Nanobody substitutions against a RelE/StbE family toxin

The target is an addiction module toxin of the RelE/StbE family, from the Terrabacteria group: MDYKIEFSKKAKKQFKSLPKLFQERLAPQINALASNPRPRGSIQLSGVEEDVYRIRVGDYRIVYEIYDKILLVWIIEMGHRREVYRKK

The starting nanobody, numbered sequentially rather than by antibody convention: QVQLVESGGGLVQSGDSLRLSCTASGRDIDIYVMGWYRQAPGKRRELVADIRNFRPPNYADSVKGRFTISRDNTKDTVYLQMNSLKPEDTAVYYCNARDISSGRGYWGKGTQVTVSS

Co-folded model of the target and the binder:
């Protein structure tokens, strides 16, 4: 069963701004979510919205949401762990 | 930060329609739960409707069948079409944006809707 992977506008910009080395490390992990959206080490984020998850690749994290009924993984944001949750 | 500007409020008669708009600046709204809330004098602010990508909108029971929420992510705008307005719909209507990944919320300043008999 394969999920479709879609990126938010924010996630697209963040991925393209990464150094090529990190793009090459993150892309396989993102693509693997299509066949397994809840891999070992994924963490469901607590809060108001359900089905929001995070995976880590080194010091980077990918935050995404799973829509099981339509087989969709929605990539919300990504980046270095210090940057992902800093909003002012 | 997200700044939200509502428009479209006004004074109308019972049975009329209004369309509210809320435009976000500073961020793309696709990663937000966008919503309309209202507050009548002496009452608590209550959810009217909300919408997010890939899920059906939610509505308060009191507005189901009369109000429709929609969004245009290319314009970073959310709409509330209000049909068959009643005097009990009179309130200040507020736009809200809540970031899906952080839960952080932002409010507009509100737009007055007044429905006379």

All structures and changes in binding described here are computed predictions, not measurements.

In the first trial's CDR1 loop, binder D28 touches target K9 and forms a salt bridge with K13, while binder D30 meets target S8, W74 and the K9 backbone. Is D to K at position 28, with D to G at position 30, a predicted gain or loss? Seemingly a large loss. No reliable binding arrangement emerges, and the starting design remains the baseline. Removing two acids and adding a positive charge beside target lysines plausibly hurts.

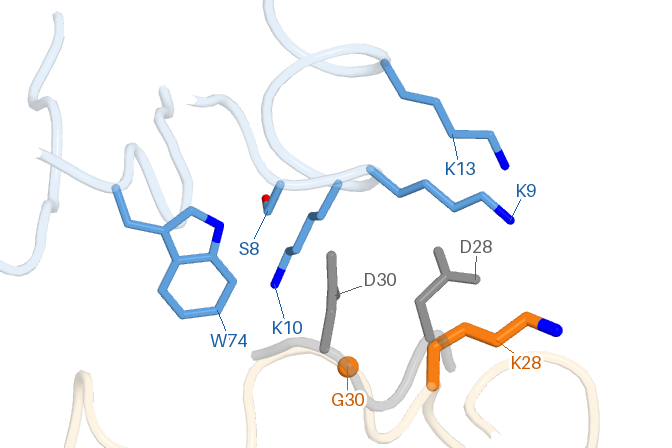
D to K at 28 and D to G at 30 near target K9, K13 and W74, with old side chains gray, new ones orange and target residues blue. The close-ups each come from a single predicted structure, whose polar contacts are dashed; the text follows the consensus of the predictions, so the two can differ.

Binder F54 in CDR2 rests on target Y67, I70, L72 and W74, and binder I100 in CDR3 on target E49 and I76. Does F to I at position 54, with I to P at position 100, leave the target more firmly bound? No, far less firmly, by prediction. P100 keeps both partners, but I54 misses I70. Poorer hydrophobic coverage or proline's rigid backbone could be responsible.

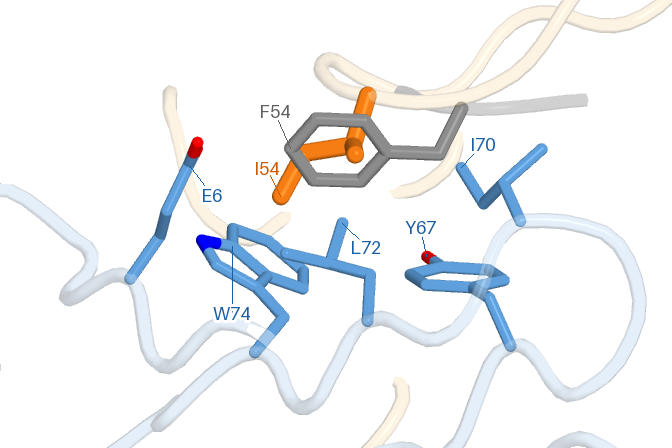
F to I at 54 beside target Y67, I70, L72 and W74.

Binder R52 in CDR2 forms salt bridges with target E49 and E65. True or false: R to Y at position 52 weakens predicted binding? True. Y52 hydrogen-bonds to E65, but both bridges go. Although other binder arginines pick up target E50, this acidic patch seems to prefer a positive charge at 52.

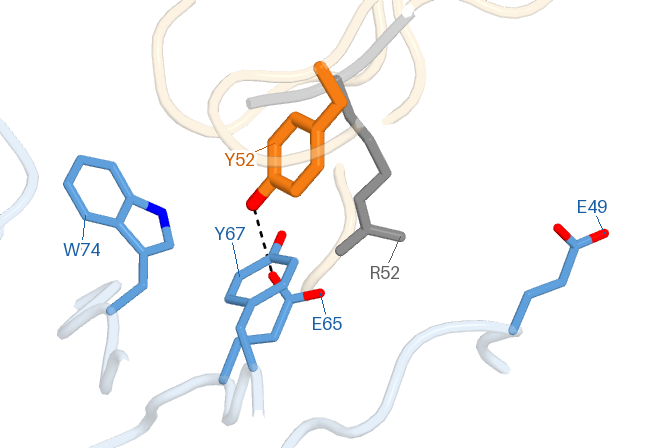
R to Y at 52 near target E49 and E65.

Binder D30 sits against target S8, K9 and W74, and its neighbor I31 against target I76. Would I regret ordering D to S at position 30 with I to L at position 31? Probably, since predicted binding worsens. S30 only grazes W74, L31 meets target K10 instead of I76, and binder D28 loses its salt bridge. Either substitution could be unsettling CDR1.

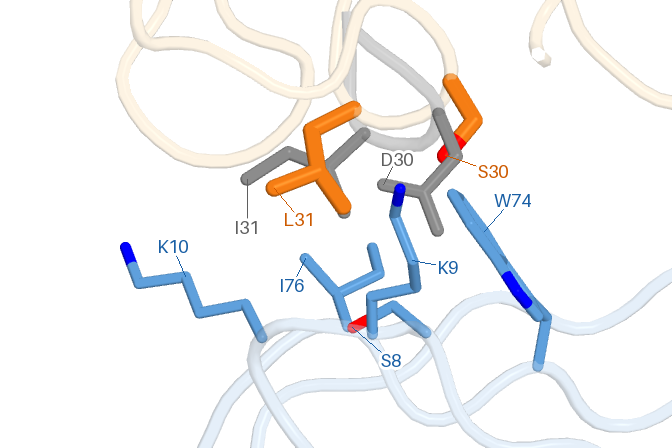
D to S at 30 and I to L at 31 near target S8, K10, W74 and I76.

Binder R52 pairs with target E49 and E65, and binder F54 covers the hydrophobic patch around target L72. With R to G at position 52 and F to I at position 54, does the binder hold on differently? Yes, its modelled hold is much weaker. G52 makes no lasting contact and I54 again misses target I70, so charge pairing and packing probably both suffer.

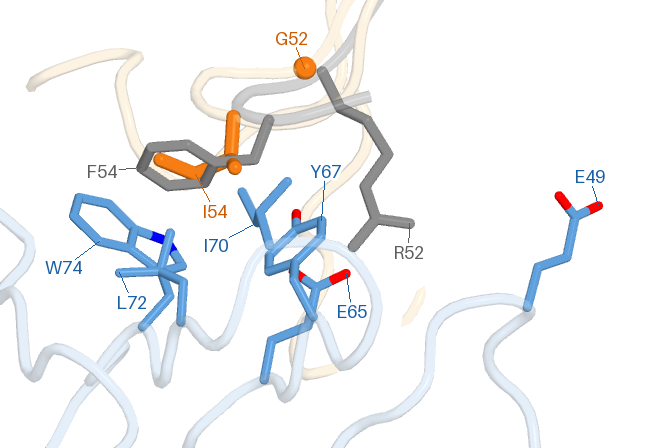
R to G at 52 and F to I at 54 near target E49, E65, Y67 and I70.

In CDR3, binder D99 has no consistent partner, while S101 hydrogen-bonds to target E77. Is D to I at position 99, with S to R at position 101, an improvement? No, a large predicted regression. The complex cannot be modelled with confidence, so contacts offer no explanation.

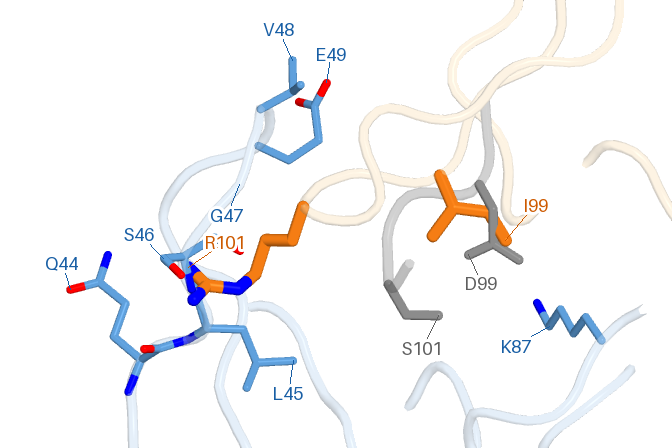
D to I at 99 and S to R at 101, overlaid on the baseline's pose near target L45, V48, E49 and K87.

Binder V33 in CDR1 lies against target E49, and binder S102 in CDR3 just brushes target K87. Is V to R at position 33, with S to H at position 102, a gain or a loss? A predicted gain, and both substitutions enter the baseline. R33 forms a salt bridge with E49, H102 hydrogen-bonds to target E77, and binder I100 adds a backbone hydrogen bond with E49. Both new side chains suit acidic partners, though their contributions cannot be separated.

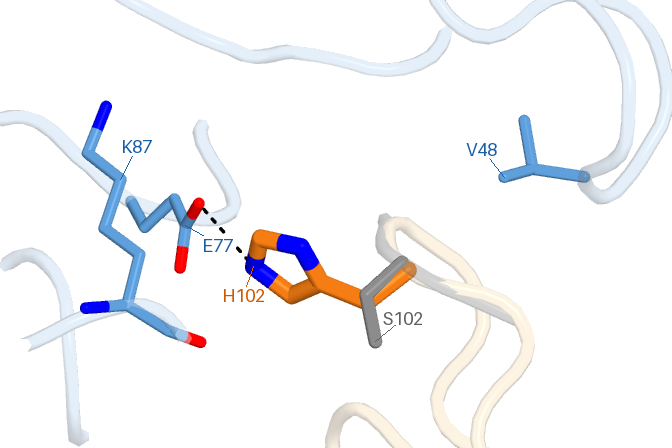
S to H at 102 near target V48, E77 and K87.

Binder I31 now touches target K10, W74 and I76, and binder F54 touches target Y67, L72 and W74. Does I to M at position 31, with F to R at position 54, bind the target more firmly? No, less firmly in the model. M31 loses W74, while R54 keeps those three partners and adds a salt bridge with target E6. That bridge may not repay the cost of placing a charge on a hydrophobic surface.

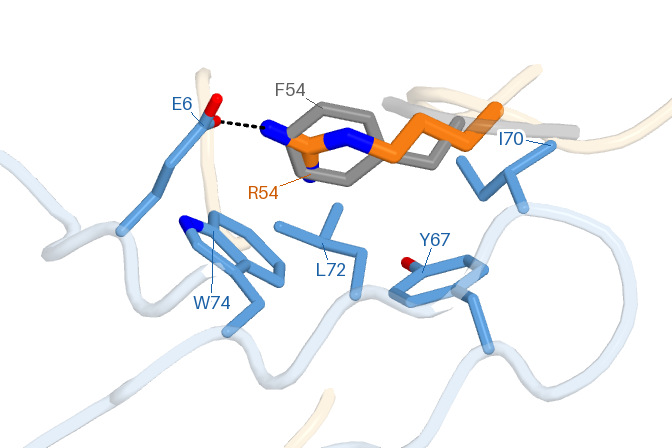
F to R at 54 near target E6, Y67, L72 and W74.

Binder I100 touches target E49 and W74, and binder H102 hydrogen-bonds to target E77. True or false: I to K at position 100, with H to R at position 102, weakens binding? True, and the predicted drop is large. K100 forms a salt bridge with target E65 but loses the backbone bond to E49. R102 pairs with E77 yet sits near the target's positive K10 and R61. Repulsion there, or lost hydrophobic packing at 100, may outweigh the new bridges.

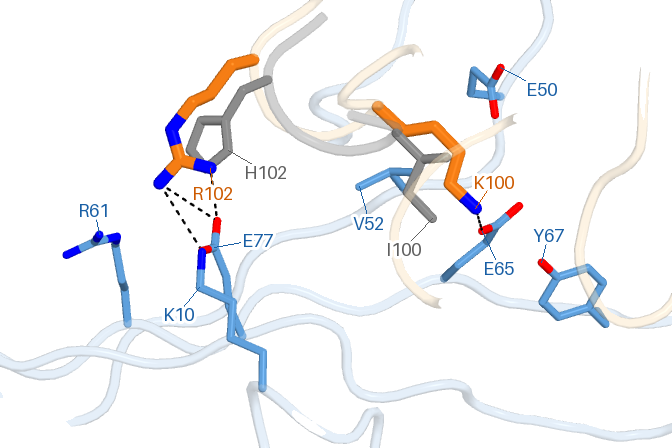
I to K at 100 and H to R at 102 near target K10, R61, E65 and E77.

Binder D28 pairs with target K13, and binder R52 with target E49 and E65, besides hydrogen-bonding to Y67. Would I regret D to S at position 28 with R to S at position 52? Probably, as computed binding falls. S28 still touches target K9 and S52 skims Y67, but their lost salt bridges are the likely cost.

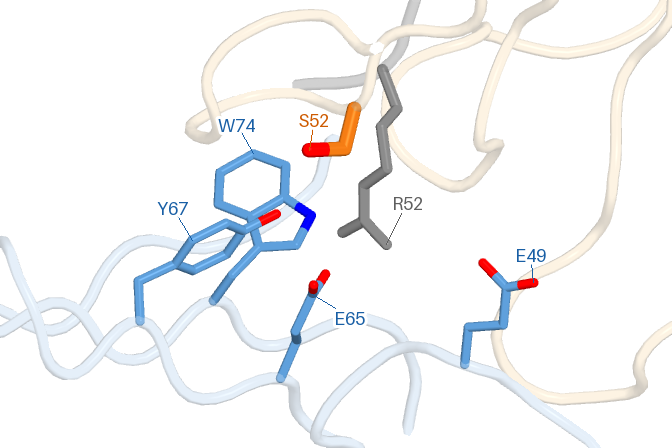
R to S at 52 near target E49, E65 and Y67.

The ring of binder F54 lies on target Y67, L72 and W74. Does F to G at position 54 change the binder's hold? Yes, it is predicted to loosen greatly. G54 makes only glancing contact with target Y67 and I70. As the sole substitution, it points to the ring as a major anchor.

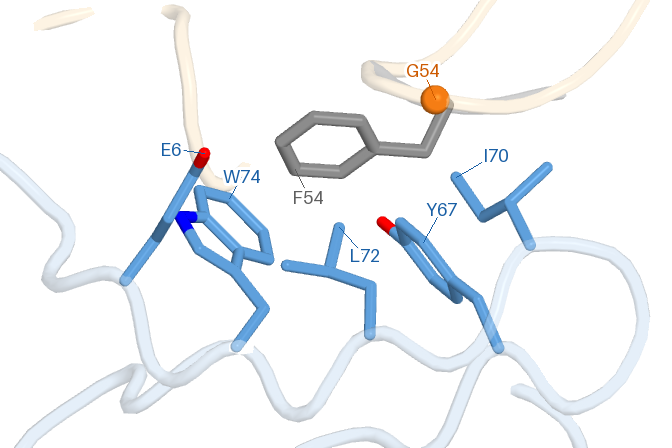
F to G at 54 beside target Y67, I70, L72 and W74.

Binder D30 contacts target S8, K9 and W74, and binder I100 contacts target E49 and W74. Does D to Y at position 30, with I to Y at position 100, improve binding? No, the prediction is a severe regression, with no trustworthy placement of the binder. One or both rings may be too bulky, but that is conjecture.

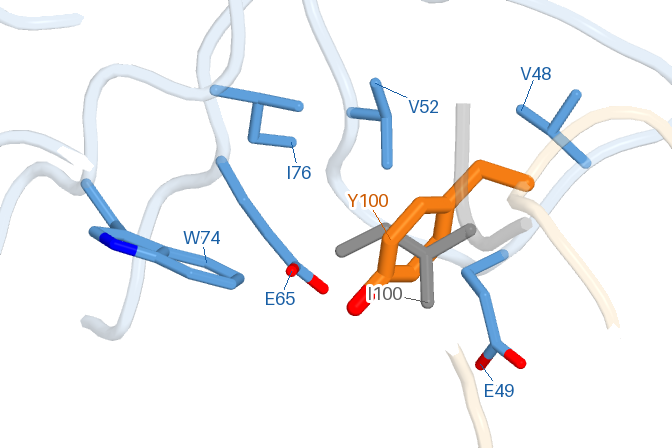
I to Y at 100, overlaid on the baseline's pose near target V48, E49, W74 and I76.

Binder I100 leans on target E49 and W74, with a backbone hydrogen bond to E49. Is I to L at position 100 a gain or a loss? Seemingly a gain in predicted binding, and L100 joins the baseline. It settles against target V48, E50 and V52, while binder R33 gains a salt bridge with E50 and binder R52 loses its bridge with E49. Leucine branches farther from the backbone, which probably helps it reach the two valines.

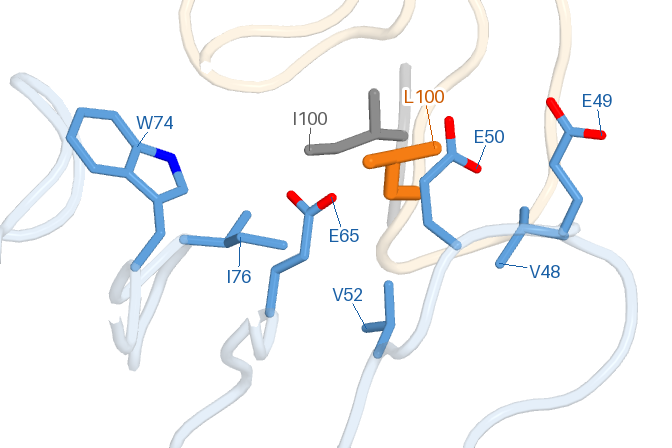
I to L at 100 near target V48, E49, E50 and V52.

In this baseline, binder F54 spans target Y67, I70, L72 and W74. Does F to V at position 54 give a firmer grip? No, a far weaker one is expected. V54 touches target E65 and keeps three old partners but misses I70, and binder R33 loses target E50. Hydrophobic character alone appears insufficient without the ring's breadth.

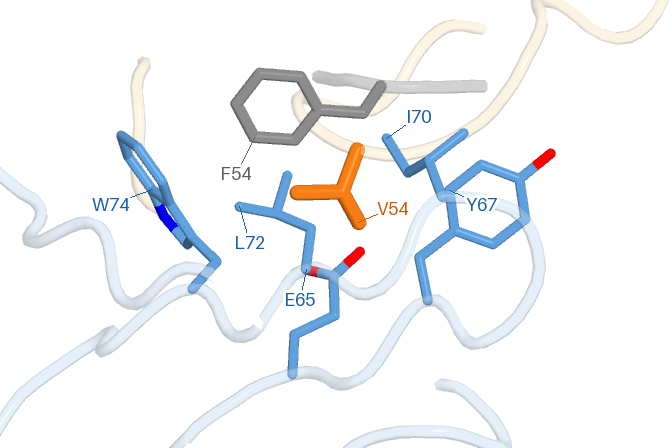
F to V at 54 near target E65, Y67, I70, L72 and W74.

Binder D30 touches target S8 and hydrogen-bonds with K9 and W74, while binder N53 in CDR2 hardly reaches target Y67 and W74. True or false: D to E at position 30, with N to I at position 53, weakens predicted binding? True. I53 rests on W74, but E30 loses its backbone bond to that residue, and binder R33 lets go of target E50. The longer acid or isoleucine's branching may shift the loops.

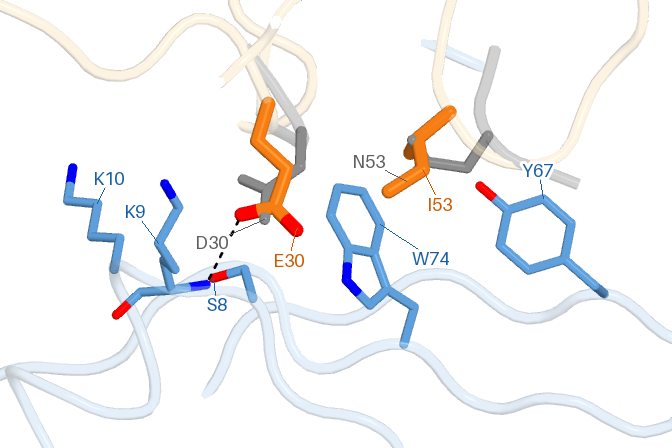
D to E at 30 and N to I at 53 near target S8, K9, Y67 and W74.

Binder N53 only skirts target Y67 and W74, and binder G105 in CDR3 has no regular partner. Would I regret N to L at position 53 with G to N at position 105? No, predicted binding improves, and both enter the baseline. L53 lies against W74, and binder R52 trades its hydrogen bond with Y67 for closer packing on target E65. N105 stays out of contact. Leucine is a plausible contributor, but it is not tested alone, and I53 also reached W74 in a losing pair.

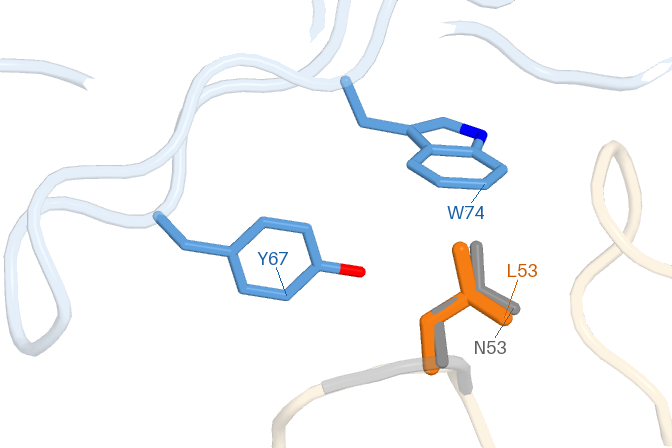
N to L at 53 beside target Y67 and W74.

Binder I31 touches target K10 and I76, and binder R55 in CDR2 forms salt bridges with target E49 and E50. With I to K at position 31 and R to Y at position 55, does the binder hold on differently? Yes, it loses much of its predicted hold. K31 pairs with target E77 but leaves I76 and sits near the like-charged K10. Y55 moves to target Y67 and K69, giving up both bridges. Either disruption could account for the loss.

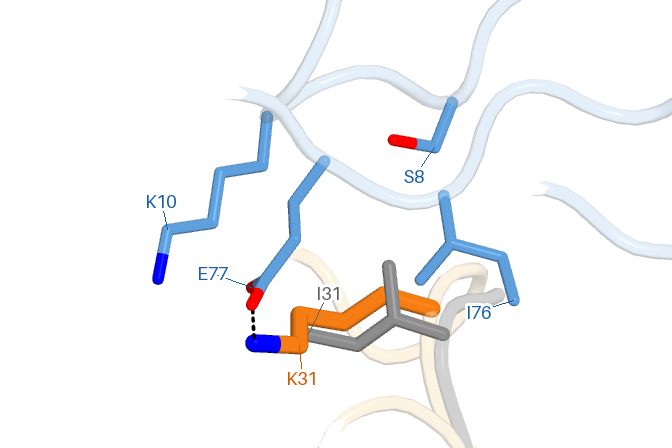
I to K at 31 near target K10, I76 and E77.

The best design carries R33, L53, L100, H102 and N105, and is predicted to bind far better than the start, with a confidently modelled interface: QVQLVESGGGLVQSGDSLRLSCTASGRDIDIYRMGWYRQAPGKRRELVADIRLFRPPNYADSVKGRFTISRDNTKDTVYLQMNSLKPEDTAVYYCNARDLSHGRNYWGKGTQVTVSS

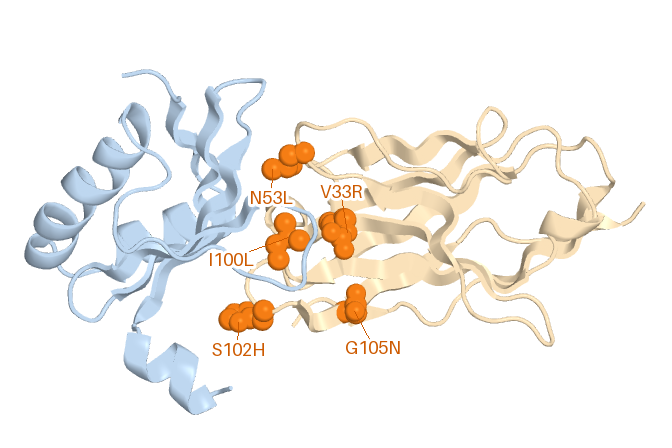
The final complex, with the target pale blue, the binder pale orange and side chains that differ from the start as orange spheres.

What does this target want from a binder? The predictions favor a broad aromatic ring, F54, over target Y67, I70, L72 and W74, and leucine at binder position 100 against target V48, V52 and I76. They also favor binder arginines at 33, 52 and 55 facing target E49, E50 and E65. Evidence from paired substitutions supports keeping binder D28 and D30 by target K9, I31 by target I76, L53 on target W74, and S101 and H102 near target E77, although H102 is not among the final design's main contacts.

The predictions argue against shrinking binder position 54, removing the positive charge at 52, or bringing positive side chains near target K9, K10 and R61. A new salt bridge is not enough by itself, since several variants gain one and still lose predicted binding.